# Shaping a nanobody against a DUF2507 protein

A tryptophan on a helix marks the site studied here, on a DUF2507 domain-containing protein from Jeotgalibaca. Beside it lie a tyrosine and several acidic residues. None of the nanobodies (VHH) described was made or assayed, and all structures and outcomes are computed predictions. Numbering is sequential along each chain and follows no antibody scheme.

Target sequence: MSTNDREKLINSEHFPVIMIRDFLLNNILGQETDDILYWSGKQLARQFPLIHVNDLQESFRYCGFGTLSLHKEERHRDIYYLTGSVIETRLLKPDASFHLEAGFLAEQIDLTKGKPCEVQVKHPEQAITDTVQLIVNYE

Starting nanobody: EVKLVESGGGLVQPGGSLRLSCAASGSISDLIVVGWYRQTPGKQRDLVADIRITGRINYGDSVKGRFTISRDNTKNTVYLQMNSLKPEDTAVYYCYGRTFLGVEYWGQGTQVTVSS

This is the structural model for those sequences.
Amino acid sequence: MSTNDREKLINSEHFPVIMIRDFLLNNILGQETDDILYWSGKQLARQFPLIHVNDLQESFRYCGFGTLSLHKEERHRDIYYLTGSVIETRLLKPDASFHLEAGFLAEQIDLTKGKPCEVQVKHPEQAITDTVQLIVNYE
Amino acid sequence: EVKLVESGGGLVQPGGSLRLSCAASGSISDLIVVGWYRQTPGKQRDLVADIRITGRINYGDSVKGRFTISRDNTKNTVYLQMNSLKPEDTAVYYCYGRTFLGVEYWGQGTQVTVSS
């Protein structure tokens, strides 16, 4: 992480959340961070279940997860984009995990639509800079 | 509490195939790792394959390209498809699971014997 990226991260309004999510939790959970956060996201959704799938965007904003939008519906999967200033800032840290958000999304979709699914996290590549993809895979 | 029960073991000729199944009495979606280990007499259990709750899969080096692990959360079942079997694959195969708290579950084991 560059000196400039470190300064942007520390001075961000999002740093209190990032300190816990991307520094403390990664340090505590180690190599199993993604697996444990995915499981934890599903548990979090069960504790705060949504009534309707249309509530997903507001719930992501309220939880501080970022701005969730549906990009594409396909026969066996849906592609969501996760964006916003919190995402741009968290992406300054290469090992930031979005698996809490992925597990939360997977479980909320199952609870609201009755459709079992799993969610893959796809980080941005070189030309696409500030979007995390959450790919919902149905059976 | 989770109980794991294996099935599908047996005797097969070299080059043959077997499919192992592991049925769970509890929800396998509460396990962050599920998979298969095997043990030959006088040796420790070796990883054959595991699948993480995130979908990440790991294979032991000796089985890559020949074995395929999968799971069906709706049936609480983990599968191991074993192709191109060799005599060195002869072992007792154990189903394995682990929670986020580190609680481990083991099946009773099923014998796989590869012999002409």

In the starting model, binder Ile32, Ile53 and Phe100 rested against target Trp39, while binder Thr54 and Asn73 hydrogen-bonded to target Asp35 and Glu118, respectively. Salt bridges joined binder Arg52 to target Glu32 and Asp35, binder Arg98 to Glu32, and binder Asp30 to target Arg46.

## 1. I32V/R52K

The predicted verdict on I32V/R52K was much worse binding. Binder Ile32 (CDR1) had touched target Trp39, and binder Arg52 (CDR2) had bridged target Glu32 and Asp35. The variant could not be placed reliably. Both mutations shortened a side chain, perhaps costing reach, but their effects were not separated. The starting design remained the running best.

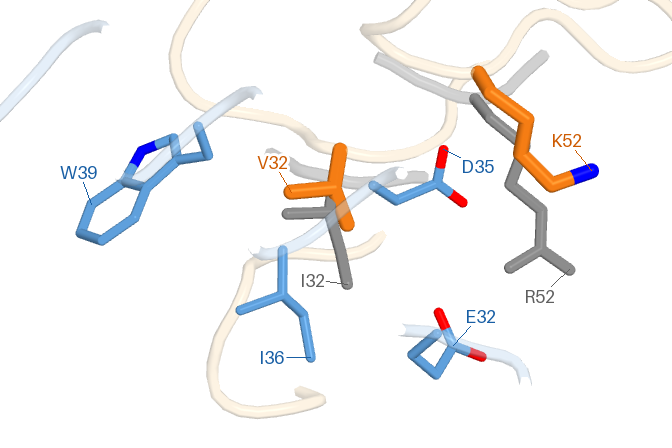
I32V/R52K near target Glu32, Asp35 and Trp39, with old side chains gray, new ones orange and target residues blue. Dashes in these pictures mark polar contacts in a single prediction; some don't hold up in repeat predictions, and the text doesn't count them.

## 2. G55S/G102R

For the G55S/G102R variant, the predicted strength of binding grew. Neither glycine had made a stable target contact. Binder Ser55 (CDR2) now grazed target Glu118, and binder Arg102 (CDR3) formed a salt bridge with target Glu32. That charge pair was a plausible cause, although neither mutation was tried alone. Both were carried forward.

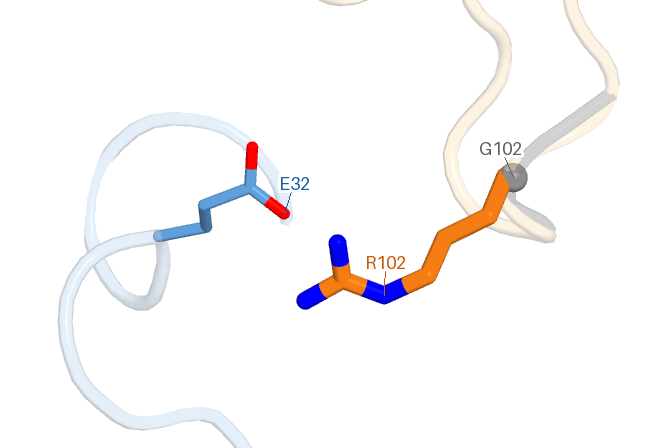
G102R beside target Glu32.

## 3. S29R

Grafting S29R onto the running best left its modelled grip about the same. Binder Ser29 (CDR1) had brushed target Trp39 and Arg46. The arginine paired with target Glu107 but also approached the positive Arg46, so attraction and repulsion may have cancelled. The mutation was not adopted.

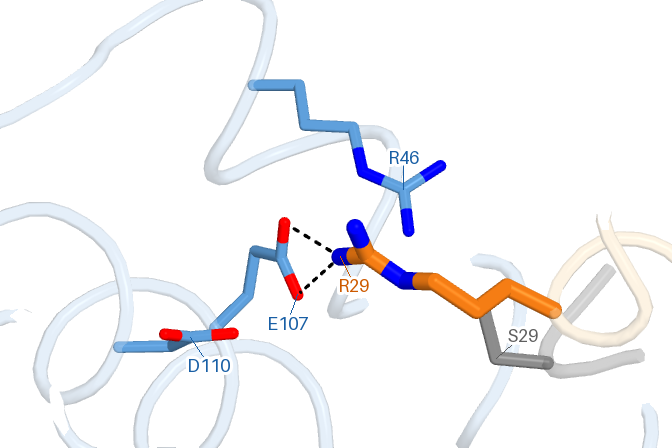
S29R among target Arg46, Glu107 and Asp110.

## 4. I53K

In terms of predicted binding, I53K was a large step backward. Binder Ile53 (CDR2) had nestled against target Asp35, Tyr38 and Trp39, whereas lysine yielded no dependable complex and was rejected. The aromatic rings probably suited a branched hydrocarbon better than a charged group that is costly to bury.

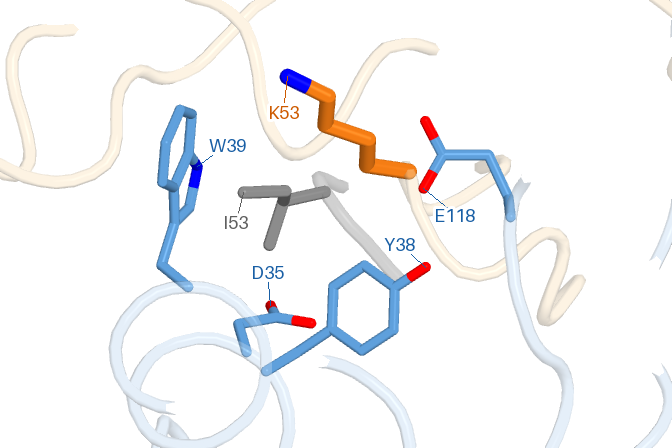
I53K with target Asp35, Tyr38, Trp39 and Glu118.

## 5. S55F

Modelled next was S55F, which appeared to leave binding essentially unaffected. Binder Phe55 lay against target Glu118, which serine had only skimmed, but binder Arg56 lost its salt bridge to target Asp35. The two changes may have offset each other, and Ser55 stayed.

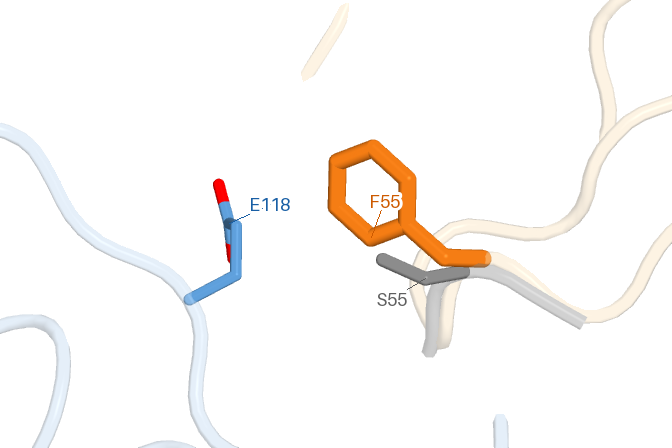
S55F beside target Glu118.

## 6. T54P

Checked in silico, T54P looked like a severe downgrade. Binder Thr54 (CDR2) had fitted against target Asp34, Asp35, Tyr38 and His99, hydrogen-bonding to Asp35. Proline lacks both a hydroxyl and a backbone NH, and it constrains the loop, any of which might explain why no convincing pose emerged. Threonine was retained.

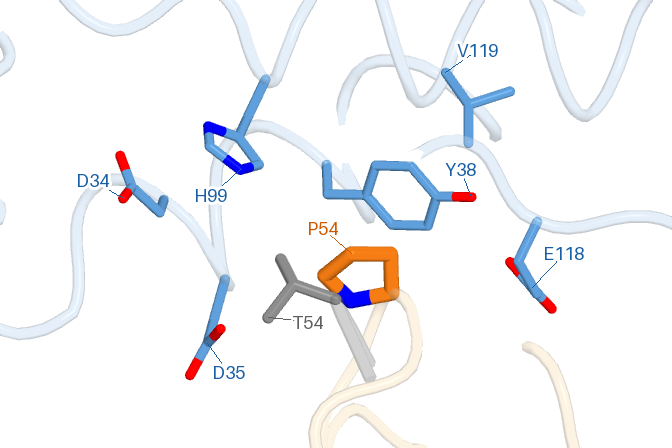
T54P near target Asp34, Asp35, Tyr38 and His99.

## 7. R52N/I53Y

The computed verdict on R52N/I53Y was sharply worsened binding. The variant had no trustworthy placement and was discarded. Neutral asparagine could not reproduce binder Arg52's salt bridges to target Glu32 and Asp35, and tyrosine may have been too bulky for the space beside target Tyr38 and Trp39. Either mutation could have been responsible.

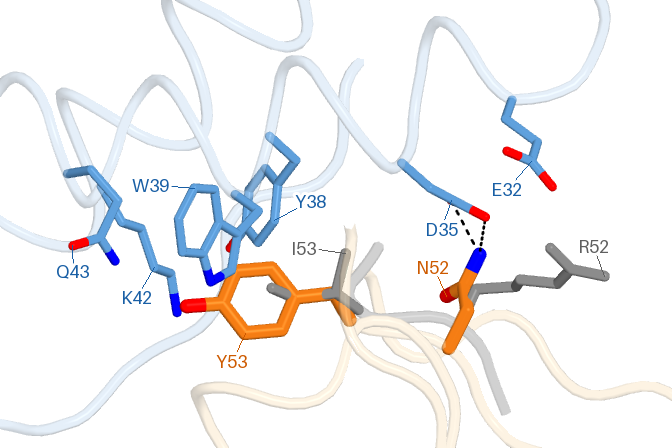
R52N/I53Y with target Glu32, Asp35, Tyr38 and Trp39.

## 8. T54V

For the T54V variant, the expected strength of binding shrank greatly. No reliable pose was found, so binder Thr54 stayed. Valine has nearly the shape of threonine but carries a methyl in place of the hydroxyl. This suggested that the hydrogen bond to target Asp35 mattered, and that filling the space was insufficient.

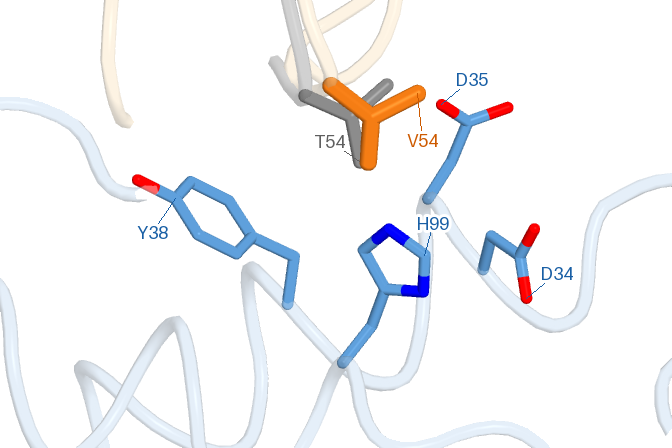
T54V among target Asp34, Asp35, Tyr38 and His99.

## 9. V34M

Introducing V34M into the running best improved its predicted grip. Neither residue at this CDR1 position made steady contact with the target. Elsewhere, binder Ser29 gained a backbone hydrogen bond to target Trp39, binder Ile32 met target Asp35, and binder Arg102 hydrogen-bonded to the backbone of target Leu29. Binder Arg52 lost its bridge to target Glu32, and binder Phe100 left target Ile36. Methionine may have acted indirectly by resettling the loops, and it was carried forward.

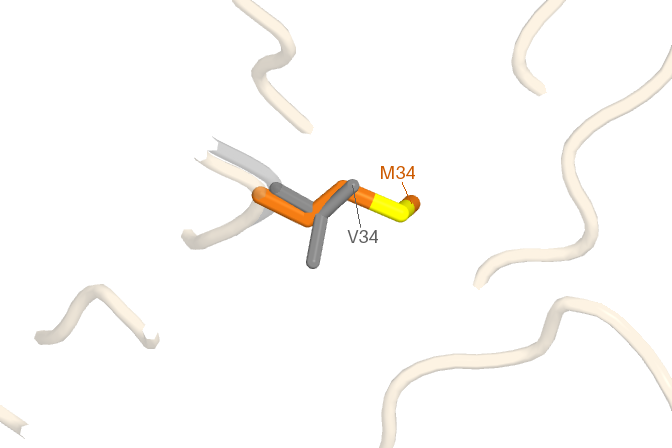
V34M, with no target residue near enough to draw.

## 10. F100S/R102T

In terms of modelled binding, F100S/R102T was a step backward. In CDR3, binder Ser100 still touched target Trp39, but binder Thr102 kept neither the salt bridge to target Glu32 nor the hydrogen bond to target Leu29. Those losses, the removal of an aromatic ring, or both could account for the decline. The pair was dropped.

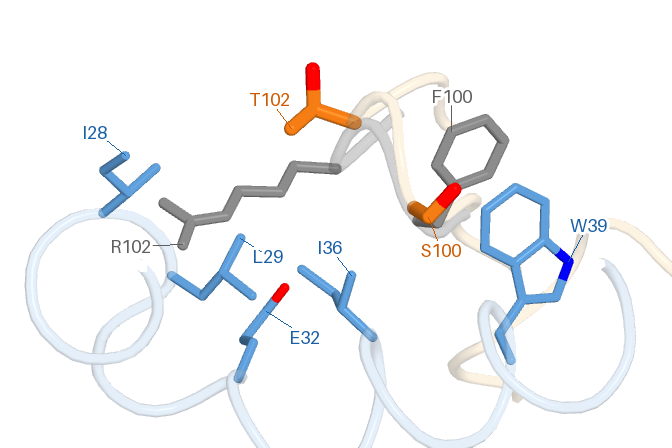
F100S/R102T near target Leu29, Glu32, Ile36 and Trp39.

## 11. R52W/T54S

When R52W/T54S was modelled, it appeared to impair binding. Binder Trp52 lay against target Glu32 and Asp35 without arginine's salt bridge to the latter. Binder Ser54 kept the Asp35 hydrogen bond and its contact with target Tyr38, but lost target Asp34 and His99. The binder's Ile32 and Arg102 also gave up the contacts gained in trial 9. Neither mutation was kept, although the survival of a pose with serine, unlike valine, was consistent with a role for the hydroxyl.

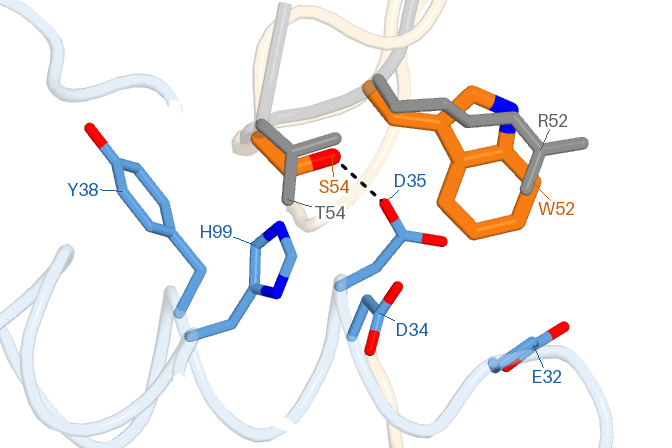
R52W/T54S with target Glu32, Asp34, Asp35, Tyr38 and His99.

## 12. S29K/I53R

Examined computationally, S29K/I53R looked like a major downgrade. Binder Ser29 had made a backbone hydrogen bond to target Trp39, which binder Ile53 also touched, but the variant's placement was uncertain and it was set aside. By analogy with I53K, the change at position 53 was the likelier cause, though it was not isolated.

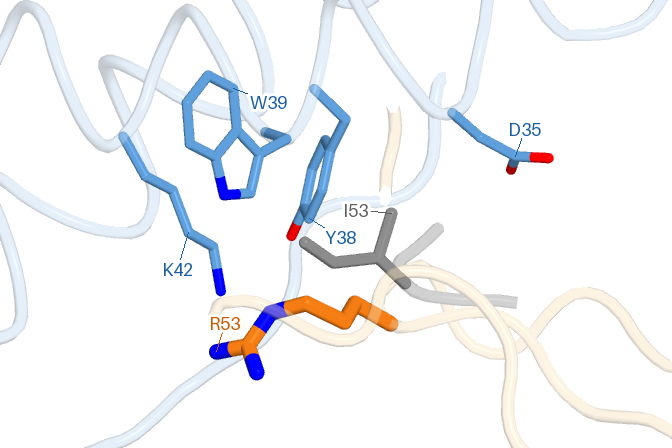
I53R laid onto the earlier design's pose, near target Asp35, Tyr38, Trp39 and Lys42.

## 13. I57T

The predicted verdict on I57T was worsened binding. Neither side chain at this CDR2 position engaged the target consistently. Binder Arg52 regained target Glu32 and binder Phe100 regained target Ile36, while binder Arg102 lost its bond to target Leu29. This partial reversal of trial 9 hinted at a shift in the loops, but direct contacts offered no explanation. Ile57 was retained.

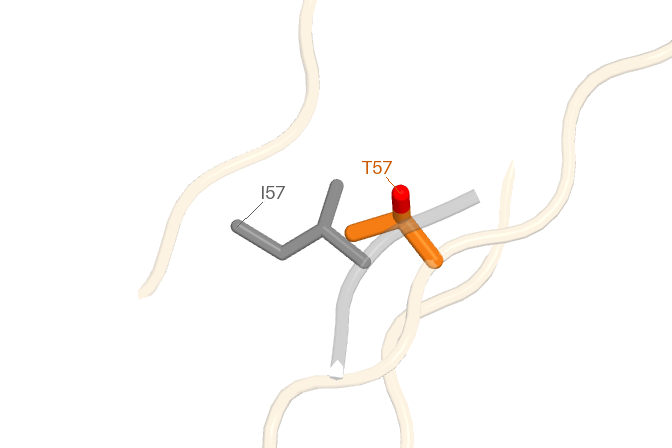
I57T, with no target residue within drawing range.

## 14. I53R/F100Y

For the I53R/F100Y variant, the computed strength of binding fell steeply. Binder Ile53 and Phe100 had both leaned on target Trp39, and no credible complex remained after their replacement. The result resembled every earlier loss of Ile53 and therefore said little about Tyr100. The running best was unchanged.

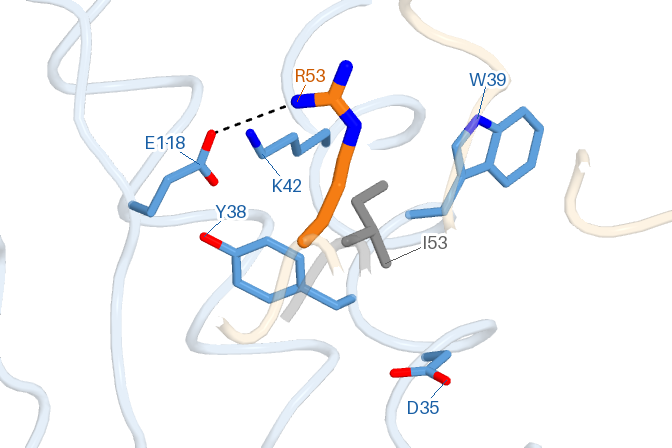
I53R with target Asp35, Tyr38, Trp39, Lys42 and Glu118.

## 15. S29R/F100Y

Grafting S29R/F100Y onto the running best tightened its predicted grip. Binder Arg29 preserved the backbone hydrogen bond to target Trp39 and lay against target Arg46 despite their like charges. Binder Tyr100 contacted Trp39 as phenylalanine had. S29R alone had been neutral, but that was before V34M, so the gain could not be assigned to either mutation. Both were kept.

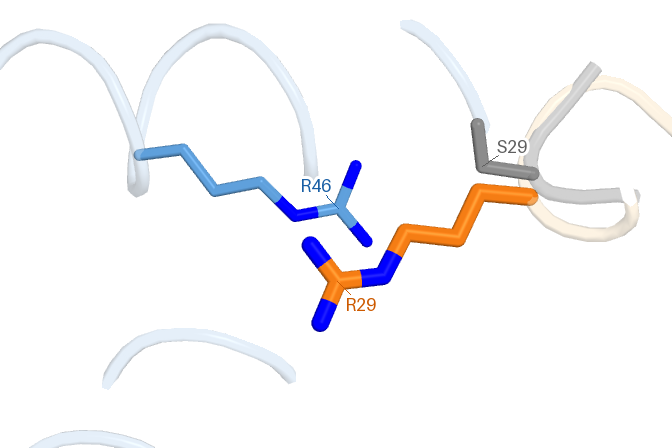
S29R beside target Arg46.

## The resulting design

The overall best carried S29R/V34M/G55S/F100Y/G102R. It was predicted to bind far better than the starting nanobody, with moderate confidence in the modelled interface.

Final nanobody: EVKLVESGGGLVQPGGSLRLSCAASGSIRDLIVMGWYRQTPGKQRDLVADIRITSRINYGDSVKGRFTISRDNTKNTVYLQMNSLKPEDTAVYYCYGRTYLRVEYWGQGTQVTVSS

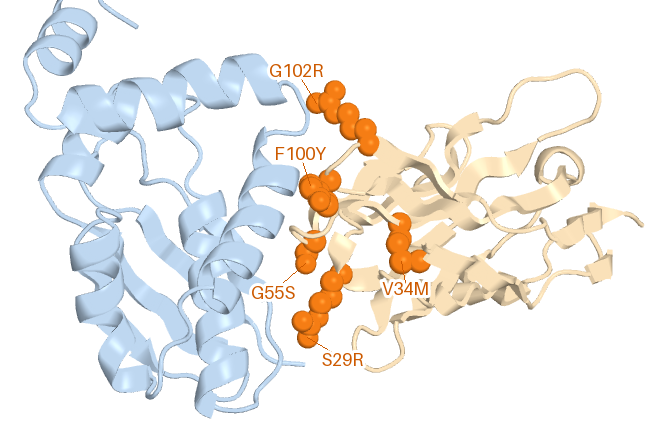
The final complex, with the target pale blue, the binder pale orange and side chains that differ from the start as orange spheres.

## What the predictions favored

The predictions favored a CDR2 anchored on target Asp35, Tyr38 and Trp39, with hydrophobic isoleucine at binder position 53 and hydroxyl-bearing threonine at 54. Binder Ile32 and an aromatic residue at 100 completed the packing around Trp39. Arginines suited the acidic patch, with binder positions 52 and 56 pairing with target Asp35, and 98 and 102 with target Glu32. Away from direct contact, binder Met34 and Ile57 were preferred.

The models argued most clearly against lysine at binder position 53 and valine or proline at 54, and less strongly against threonine at 57. Variants with arginine or tyrosine at 53, or that replaced Arg52 or Arg102, were also disfavored, although those mutations were only tried in pairs.